Fitting a minibinder to a 4Fe-4S ferredoxin-type domain

How does a small protein cover a greasy surface that is studded with charges? That was the problem posed by this site on a 4Fe-4S ferredoxin-type domain-containing protein from Syntrophobacteraceae. Its helices and loops offered leucines and valines to bury, but among them lay arginines and aspartates, which need water or a polar partner. All the structures and binding outcomes here were computed, and none was measured.

The target sequence: MGATMEHTSTEIPLLRGDAGFAQEVTEGPGGDTLPLCYQCGTCTGCCPVGAVDDAFSPALIIQWIRLGLRERVLGSPKIWLCLQCHRCSFSCPQGVRFADINGTLRHMAVREGFVDAATAEKLAAVEKDLAALRCAVLERAMGKDPNTTPSTDELVREALRDLHG

The starting binder, 68 residues long: QSFYELIEFVDYIHSSIHIELVKNKKFGLDEKTIEEIVKIFSVFFEAFEKNGGKIDYKEVFKKYKFKN

Co-folded model of the target and the binder:
Amino acid sequence: MGATMEHTSTEIPLLRGDAGFAQEVTEGPGGDTLPLCYQCGTCTGCCPVGAVDDAFSPALIIQWIRLGLRERVLGSPKIWLCLQCHRCSFSCPQGVRFADINGTLRHMAVREGFVDAATAEKLAAVEKDLAALRCAVLERAMGKDPNTTPSTDELVREALRDLHG
Amino acid sequence: QSFYELIEFVDYIHSSIHIELVKNKKFGLDEKTIEEIVKIFSVFFEAFEKNGGKIDYKEVFKKYKFKN
């Protein structure tokens, strides 16, 4: 028997991390880049979700992973707010691949029962539909010929109808 | 107006819609939600073109938030 590491206080639960959590994340796609993060905040600053919701921060999620806060991360709706656009990955000066890491977190959240598989599929479908809508809107805006191009309203409806049909 | 302003505008609306759907657990794009999305983009693009790309898109989006 080795030395005893007694749990001496239940009033300070935030001091307890799950050391295995970061290891599991590191083993997923892009996870080997996790230790390279030095918390500079570039990923947070370029994030399109963070531009709308100040509370959303890839850097903060990375910190939670490294602190072993499994339930805080996997139980959080934040990992589902990520658009999977990879701006953070391309912008990180250390090459941390947050978007890939976030995909691993979503997989773990489903596997460990924080989100059921049917709900995860619905979230992915909404994400895909909105990405397609973004592309269709940009194509109209950049290739616009007012005499032959359908209205914004028509293009948006057509894009959404095709994805639902 | 520059392509960067247009892209930022579209990205802001895209992110805003996504966040609202996720936070409100709207996992399907039913017809009512589609109508709201269409209205948001239509209003923004009309205003964007009419005002030379100078609108407070954050303020306009607040007025057209999805019903919770």
């Amino acid at each position: 028997m080795g030395a005893t590491m007694e749990h001496t206080s239940t009033e300070i639960p935030l001091l307890r991390g799950d050391a295995g959590f970061a290891q599991e994340v590191t083993e997923g796609p892009g996870g080997d880049t996790l230790p390279l993060c030095y918390q500079c905040g570039t990923c947070t600053g370029c994030c399109p979700v963070g531009a709308v919701d100040d509370a959303f921060s890839p850097a903060l999620i990375i910190q939670w992973i490294r602190l072993g806060l499994r339930e805080r991360v996997l139980g959080s709706p934040k990992i589902w707010l990520c658009l999977q656009c990879h701006r953070c990955s391309f912008s990180c000066p250390q090459g941390v691949r947050f978007a890939d890491i976030n995909g691993t977190l979503r997989h773990m959240a489903v596997r460990e029962g924080f989100v059921d598989a049917a709900t995860a599929e619905k979230l992915a479908a909404v994400e895909k539909d909105l990405a397609a809508l973004r592309c269709a809107v940009l194509e109209r805006a950049m290739g616009k010929d007012p005499n032959t191009t359908p209205s914004t309203d028509e293009l948006v409806r057509e894009a959404l109808r095709d994805l639902h049909g | 107006q520059s392509f960067y302003e247009l892209i930022e505008f579209v990205d802001y609306i895209h992110s805003s819609i996504h966040i609202e759907l996720v936070k409100n657990k709207k996992f399907g794009l039913d017809e009512k939600t589609i109508e709201e999305i269409v209205k948001i983009f239509s209003v923004f693009f009309e205003a964007f073109e009419k005002n030379g790309g100078k609108i407070d898109y954050k303020e306009v989006f607040k007025k057209y938030k999805f019903k919770n």

The binder began with its first helix lying across the target from M142 to W80, a loop near the target's L123, and its second helix alongside the target's T152 to L160. Substitutions were always made in the binder, and each design was built from and compared with the incumbent, the best design up to that point.

1. The first design combined I7L and H14Y in helix 1, and predicted binding was reduced. L7 settled against the target's L138, which isoleucine had only grazed. H14 had nestled among the target's L83, L130 and R134; tyrosine kept R134 but left both leucines, reaching over to hydrogen-bond with the backbone of L133. The longer ring may have fitted poorly, although the pairing left the cause open.

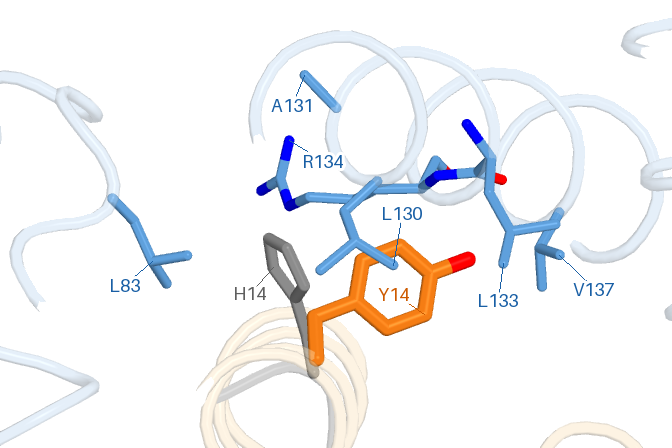
The H14Y substitution is shown near L83, L130, L133 and R134, with the old side chain gray, the new one orange and the target's residues blue. Only one of the repeated predictions is pictured each time, with dashes for its possible hydrogen bonds; the text follows the consensus of the predictions, so the two can differ.

2. S16M with V22D, also in helix 1, was predicted to be severely damaging. The complex could no longer be placed with any certainty, so there were no new contacts to read. S16 had only brushed the target's V52, whereas V22 had rested against the target's W80, L81 and L123. Burying a carboxylate there would be costly, which made aspartate the likelier, though unproven, culprit.

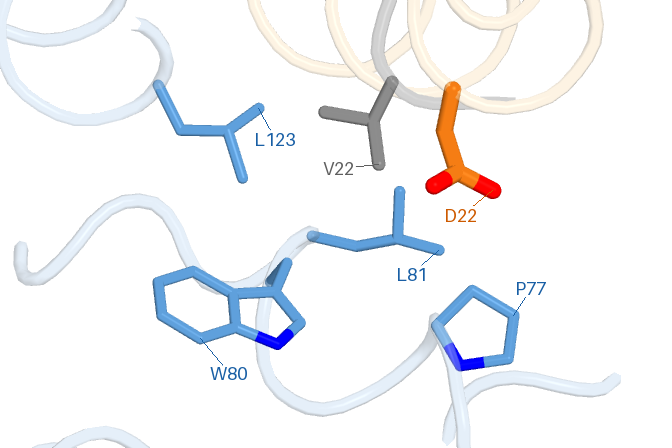
V22D is shown with target residues W80, L81 and L123.

3. For V10R alone, the predicted effect was negative. This helix 1 valine had lain against the target's R134 and L138. Arginine traded L138 for V137 and brought its positive charge close to that of R134. Repulsion, together with the loss of a compact nonpolar fit, probably accounted for the result.

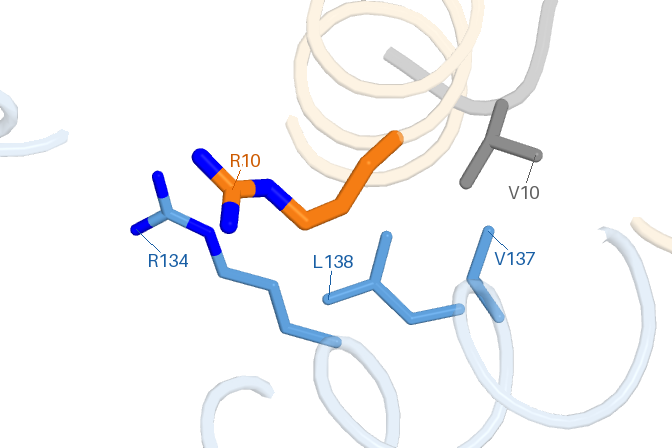
V10R is shown with target residues R134, V137 and L138.

4. One helical turn earlier, L6A reduced predicted binding. Leucine had covered the target's A141 and M142, but alanine reached neither and only skimmed L138. A methyl group was apparently too little to cover this hydrophobic patch.

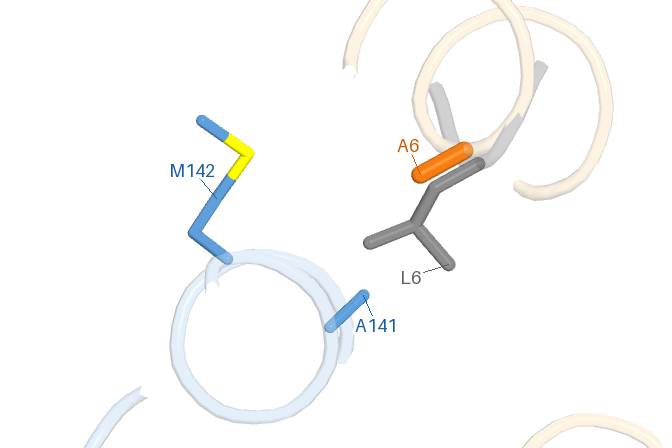
L6A is shown with target residues A141 and M142.

5. With V22I in helix 1 and F45Y in helix 2, predicted binding was essentially unchanged. I22 retained the target's L81 but let go of W80 and L123, while Y45 retained the target's A141 and T152 but lost V137. Both side chains kept much of their original character, which may explain why the lost contacts mattered so little. The incumbent stayed.

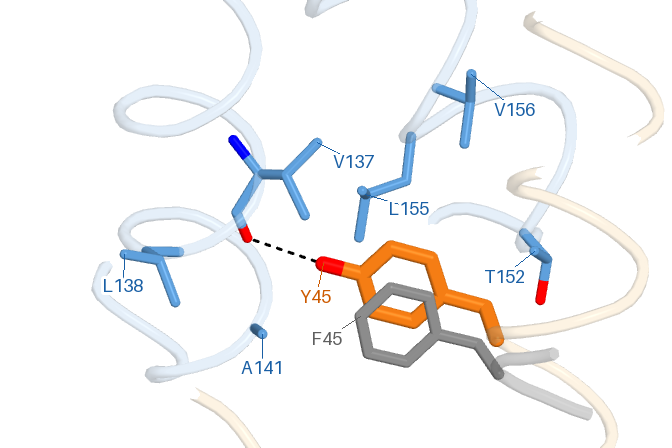
F45Y is shown with target residues V137, A141 and T152.

6. K23R in helix 1, together with F41M in helix 2, was predicted to be tolerated, with no gain. Arginine preserved the salt bridge to the target's D53, though not lysine's contact with L81. The flexible methionine still covered the target's L133 and V137 and extended to T152 and V156. Each substitution seemed to do its predecessor's job, and neither was kept.

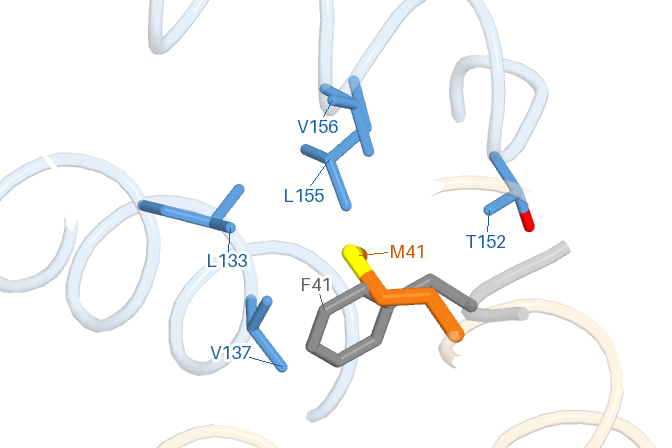
F41M is shown with target residues L133, V137, T152 and V156.

7. The helix 1 pair L6F and S15N had a negative predicted effect, and no dependable binding arrangement emerged. L6 had lain on the target's A141 and M142, and S15 had hydrogen-bonded to the backbone of the target's P48, beside V52. Both replacements were bulkier, so either might have crowded a close fit.

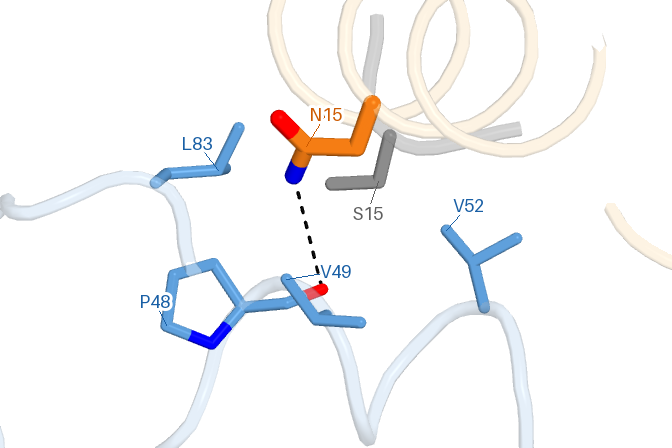
S15N is shown with target residues P48, V49 and V52.

8. I34T, in helix 2, left predicted binding about where it had been. Isoleucine had leaned on the target's L160, while threonine hydrogen-bonded to the target's H164. Meanwhile the binder's I37 took up contact with L160. The new polar bond and the helpful neighbor may have offset the loss, but the substitution was not carried forward.

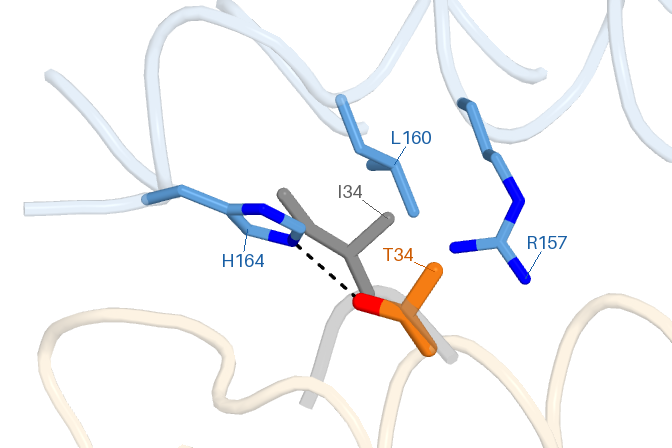
I34T is shown with target residues R157, L160 and H164.

9. At that neighboring position, I37F was predicted to be damaging. Isoleucine had made glancing contact with the target's L130, L133, V156 and L160, and phenylalanine retained only a faint touch on V156. The larger side chain therefore covered less of the target, perhaps because a rigid ring could not occupy the space that suited a branched chain.

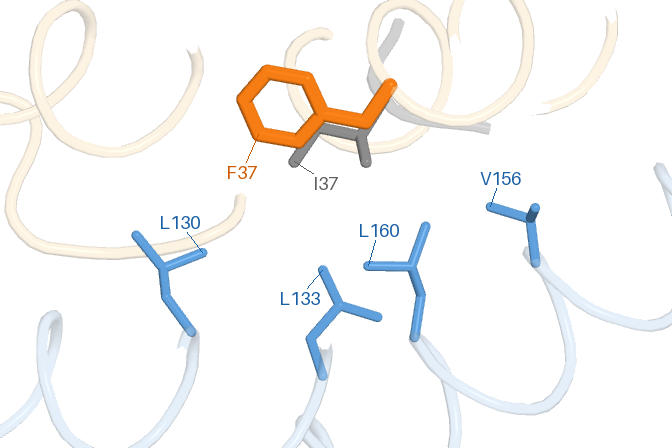
I37F is shown with target residues L130, L133, V156 and L160.

10. Back in helix 1, the predicted effect of I7R was neutral, and the incumbent stood. Isoleucine had been only loosely in touch with the target's R134 and L138, and arginine put its charge near the target's R87. Compare this with V10R: both brought like charges together, but position 7 had little packing to lose and probably more room to let the charge escape into water.

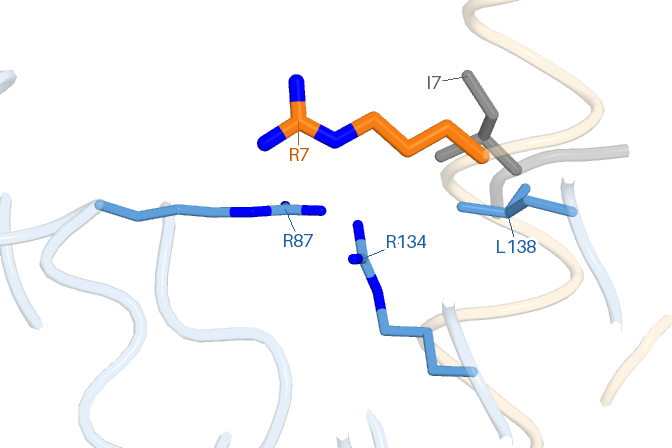
I7R is shown with target residues R87, R134 and L138.

11. When V10F and H18Y were combined in helix 1, predicted binding was sharply reduced, and the binder's position became unreliable. V10 had adjoined the target's R134 and L138. H18 had hydrogen-bonded to the backbone of the target's W80 and L81, while also contacting L83, E127 and L130. Tyrosine would struggle to reproduce that geometry, but phenylalanine at position 10 could equally have been too large.

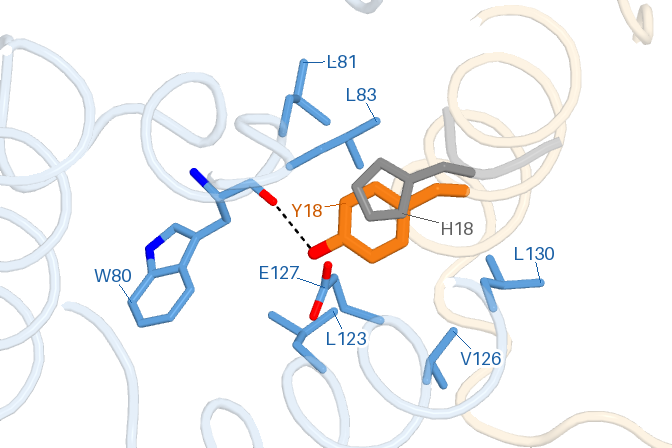
H18Y is shown with target residues W80, L81, L83, E127 and L130.

12. Y12A in helix 1 and V38I in helix 2 together had a strongly positive predicted effect, and this design became the incumbent. Tyrosine had lain against the target's V52; alanine hardly reached it, and the binder's K58 now met the target's A51 and V52. I38 contacted the same target residues as valine had, D153, V156 and R157, with an extra carbon. Removing the ring may have let the binder settle, or isoleucine may have filled its space better; the credit could not be divided.

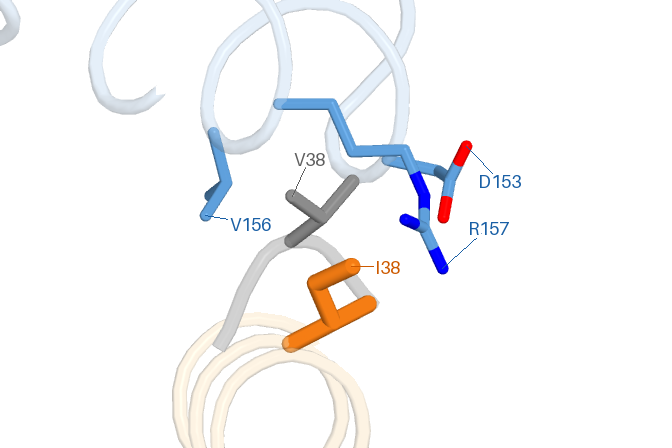
V38I is shown with target residues D153, V156 and R157.

13. Next came F27L, in the loop after helix 1, with I37A in helix 2, a pair predicted to be highly damaging. Leucine kept the target's K122 and L123 but fell short of T119. Alanine gave up isoleucine's light touch on the target's V156 and made no lasting contact. Both removed hydrophobic bulk, possibly from the binder's own core as well, and either could have been responsible.

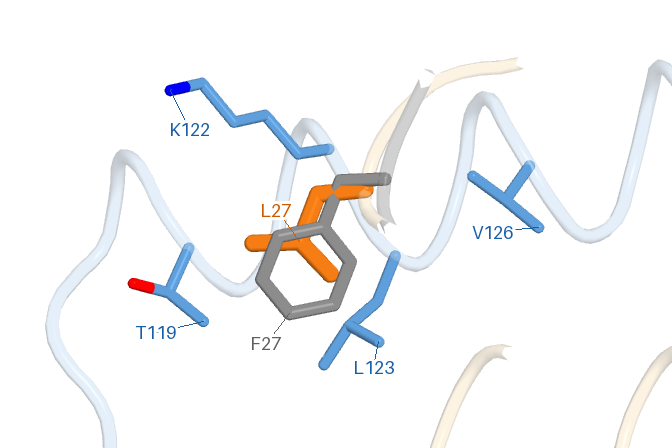
F27L is shown with target residues T119, K122 and L123.

14. F3K, at the start of helix 1, made no real difference to predicted binding and was not retained. Lysine lay against the target's M142 just as phenylalanine had, and the binder's L6 also gained contact with M142. At this end of the interface, lysine's hydrocarbon stem apparently served as well as a ring.

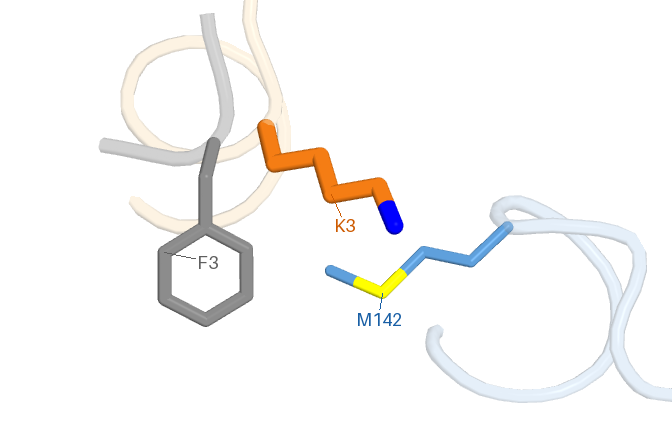
F3K is shown with target residue M142.

15. In helix 3, F61Y improved predicted binding and was carried into a new incumbent. Either ring rested on the target's V52, and elsewhere the binder's L21 lost contact with the target's V126. No hydrogen bond to the target appeared for the added hydroxyl, so the contacts did not explain the gain.

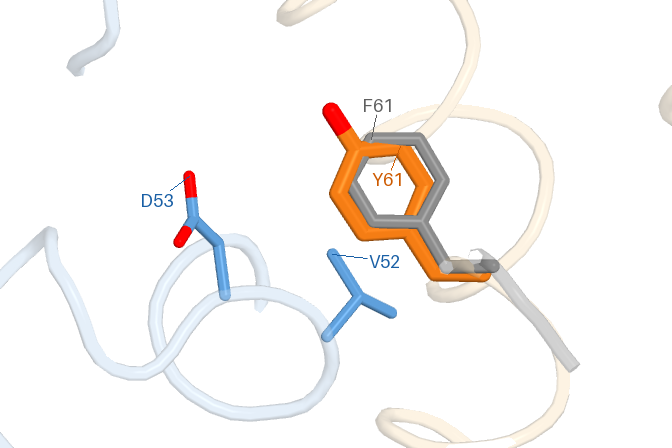
F61Y is shown with target residues V52 and D53.

16. For S42T, in helix 2, the predicted effect was strongly negative. Serine and threonine alike made only marginal contact with the target's T152, which left the size of the loss unexplained. Threonine's extra methyl may have crowded a tight space, or its branching may have strained the helix.

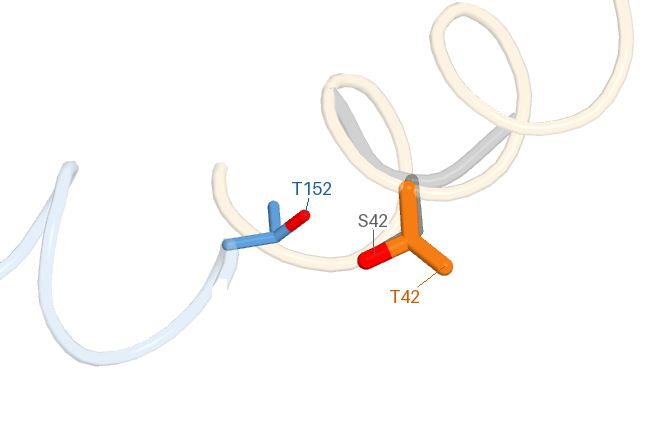
S42T is shown with target residue T152.

17. Position 12 was revisited with A12K, and predicted binding fell. Alanine had scarcely touched the target's V52, whereas lysine lay across A51 and V52. Those were the residues that the binder's K58 had reached in design 12, so a long, positive side chain may have competed with it. The result suggested that this position was best kept small.

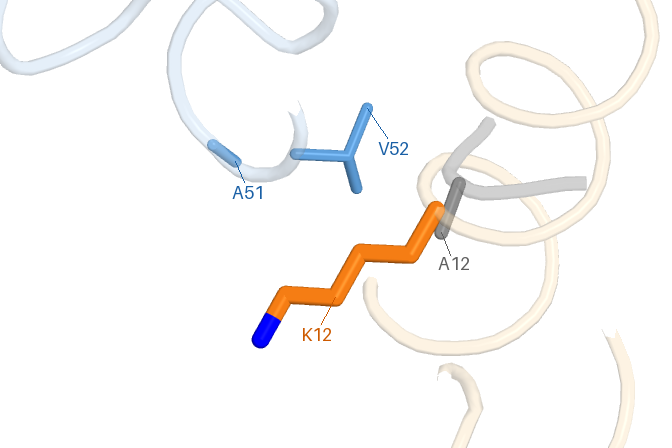
A12K is shown with target residues A51 and V52.

18. L21V, in helix 1, was predicted to be advantageous and joined the incumbent. Leucine had by then been touching only the target's L130, while the shorter valine met both V126 and L130. The binder's L29 also gained contact with V126, although its L6 lost the target's L138. Trimming the side chain plausibly let the surfaces draw closer here.

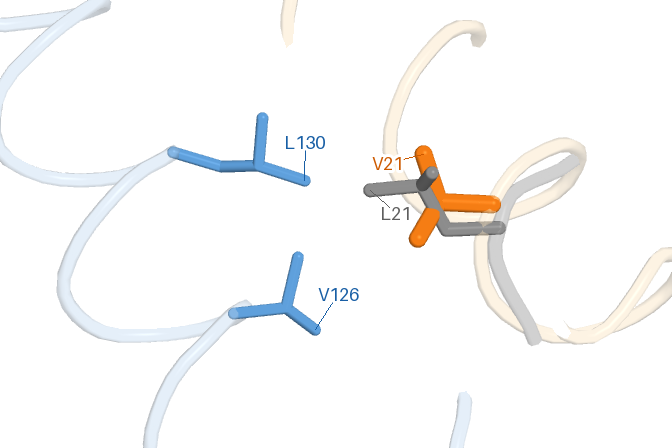
L21V is shown with target residues V126 and L130.

19. F3K returned alongside F41Y in helix 2, and predicted binding held steady. K3 again preserved the contact with the target's M142. Y41 stayed on the target's V137 and V156 but gave up L133 and T152. As with methionine earlier, this patch seemed to accept another large, mostly nonpolar side chain without rewarding it. Neither substitution was adopted.

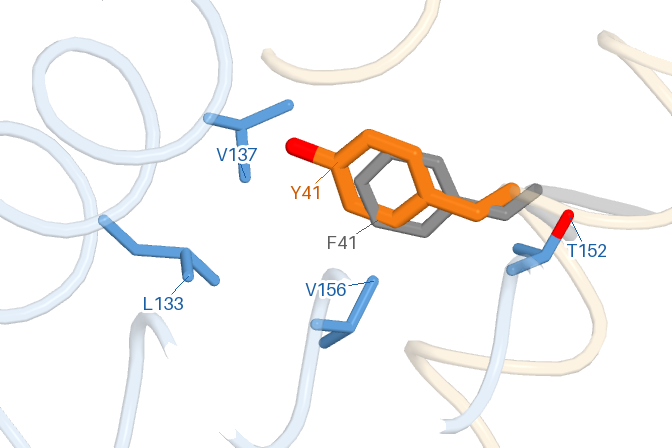
F41Y is shown with target residues L133, V137, T152 and V156.

The best design overall was therefore design 18, carrying Y12A, L21V, V38I and F61Y. Its predicted binding was greatly improved over the start, and its interface was modelled with confidence.

The final sequence: QSFYELIEFVDAIHSSIHIEVVKNKKFGLDEKTIEEIIKIFSVFFEAFEKNGGKIDYKEVYKKYKFKN

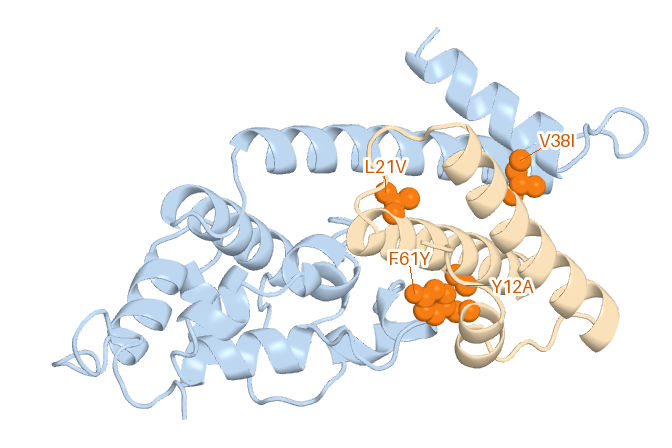
The whole final complex is shown with the target pale blue, the binder pale orange and the side chains that differ from the start as orange spheres.

So what did this target want? The predictions favored a first helix that combined fitted hydrophobic side chains with well-placed polar ones. The binder's L6, V10, V21 and V22 covered nonpolar ground around the target's A141, L138, V126 and L81, respectively. The binder's S15 and H18 hydrogen-bonded to the target's backbone, and its H14 sat among the target's L83, L130 and R134, though these were only ever replaced in pairs with other substitutions. Opposite charges completed the modelled interface: the binder's D11 met the target's R87 and R134, its K23 met D53, its E31 met R157 and its K58 met D54. D11, E31 and K58 were never varied.

Beyond that helix, the best design had an aromatic F27 over the target's T119, K122 and L123, a branched I38 against V156, and a large hydrophobic residue at 41 over L133 and V137. The predictions also favored alanine over lysine at 12, valine over leucine at 21 and tyrosine over phenylalanine at 61, while binder positions 3, 7 and 34 accepted the polar replacements tried.

They argued against shrinking L6 to alanine, placing arginine at 10 beside the target's R134, putting phenylalanine at 37 and exchanging S42 for threonine. With less certainty, they warned against an acid at 22, tyrosine at 14 or 18, and trimming F27 and I37 together. Throughout, the predictions favored side chains of the right size for their space, and an added contact alone was no guarantee of a gain.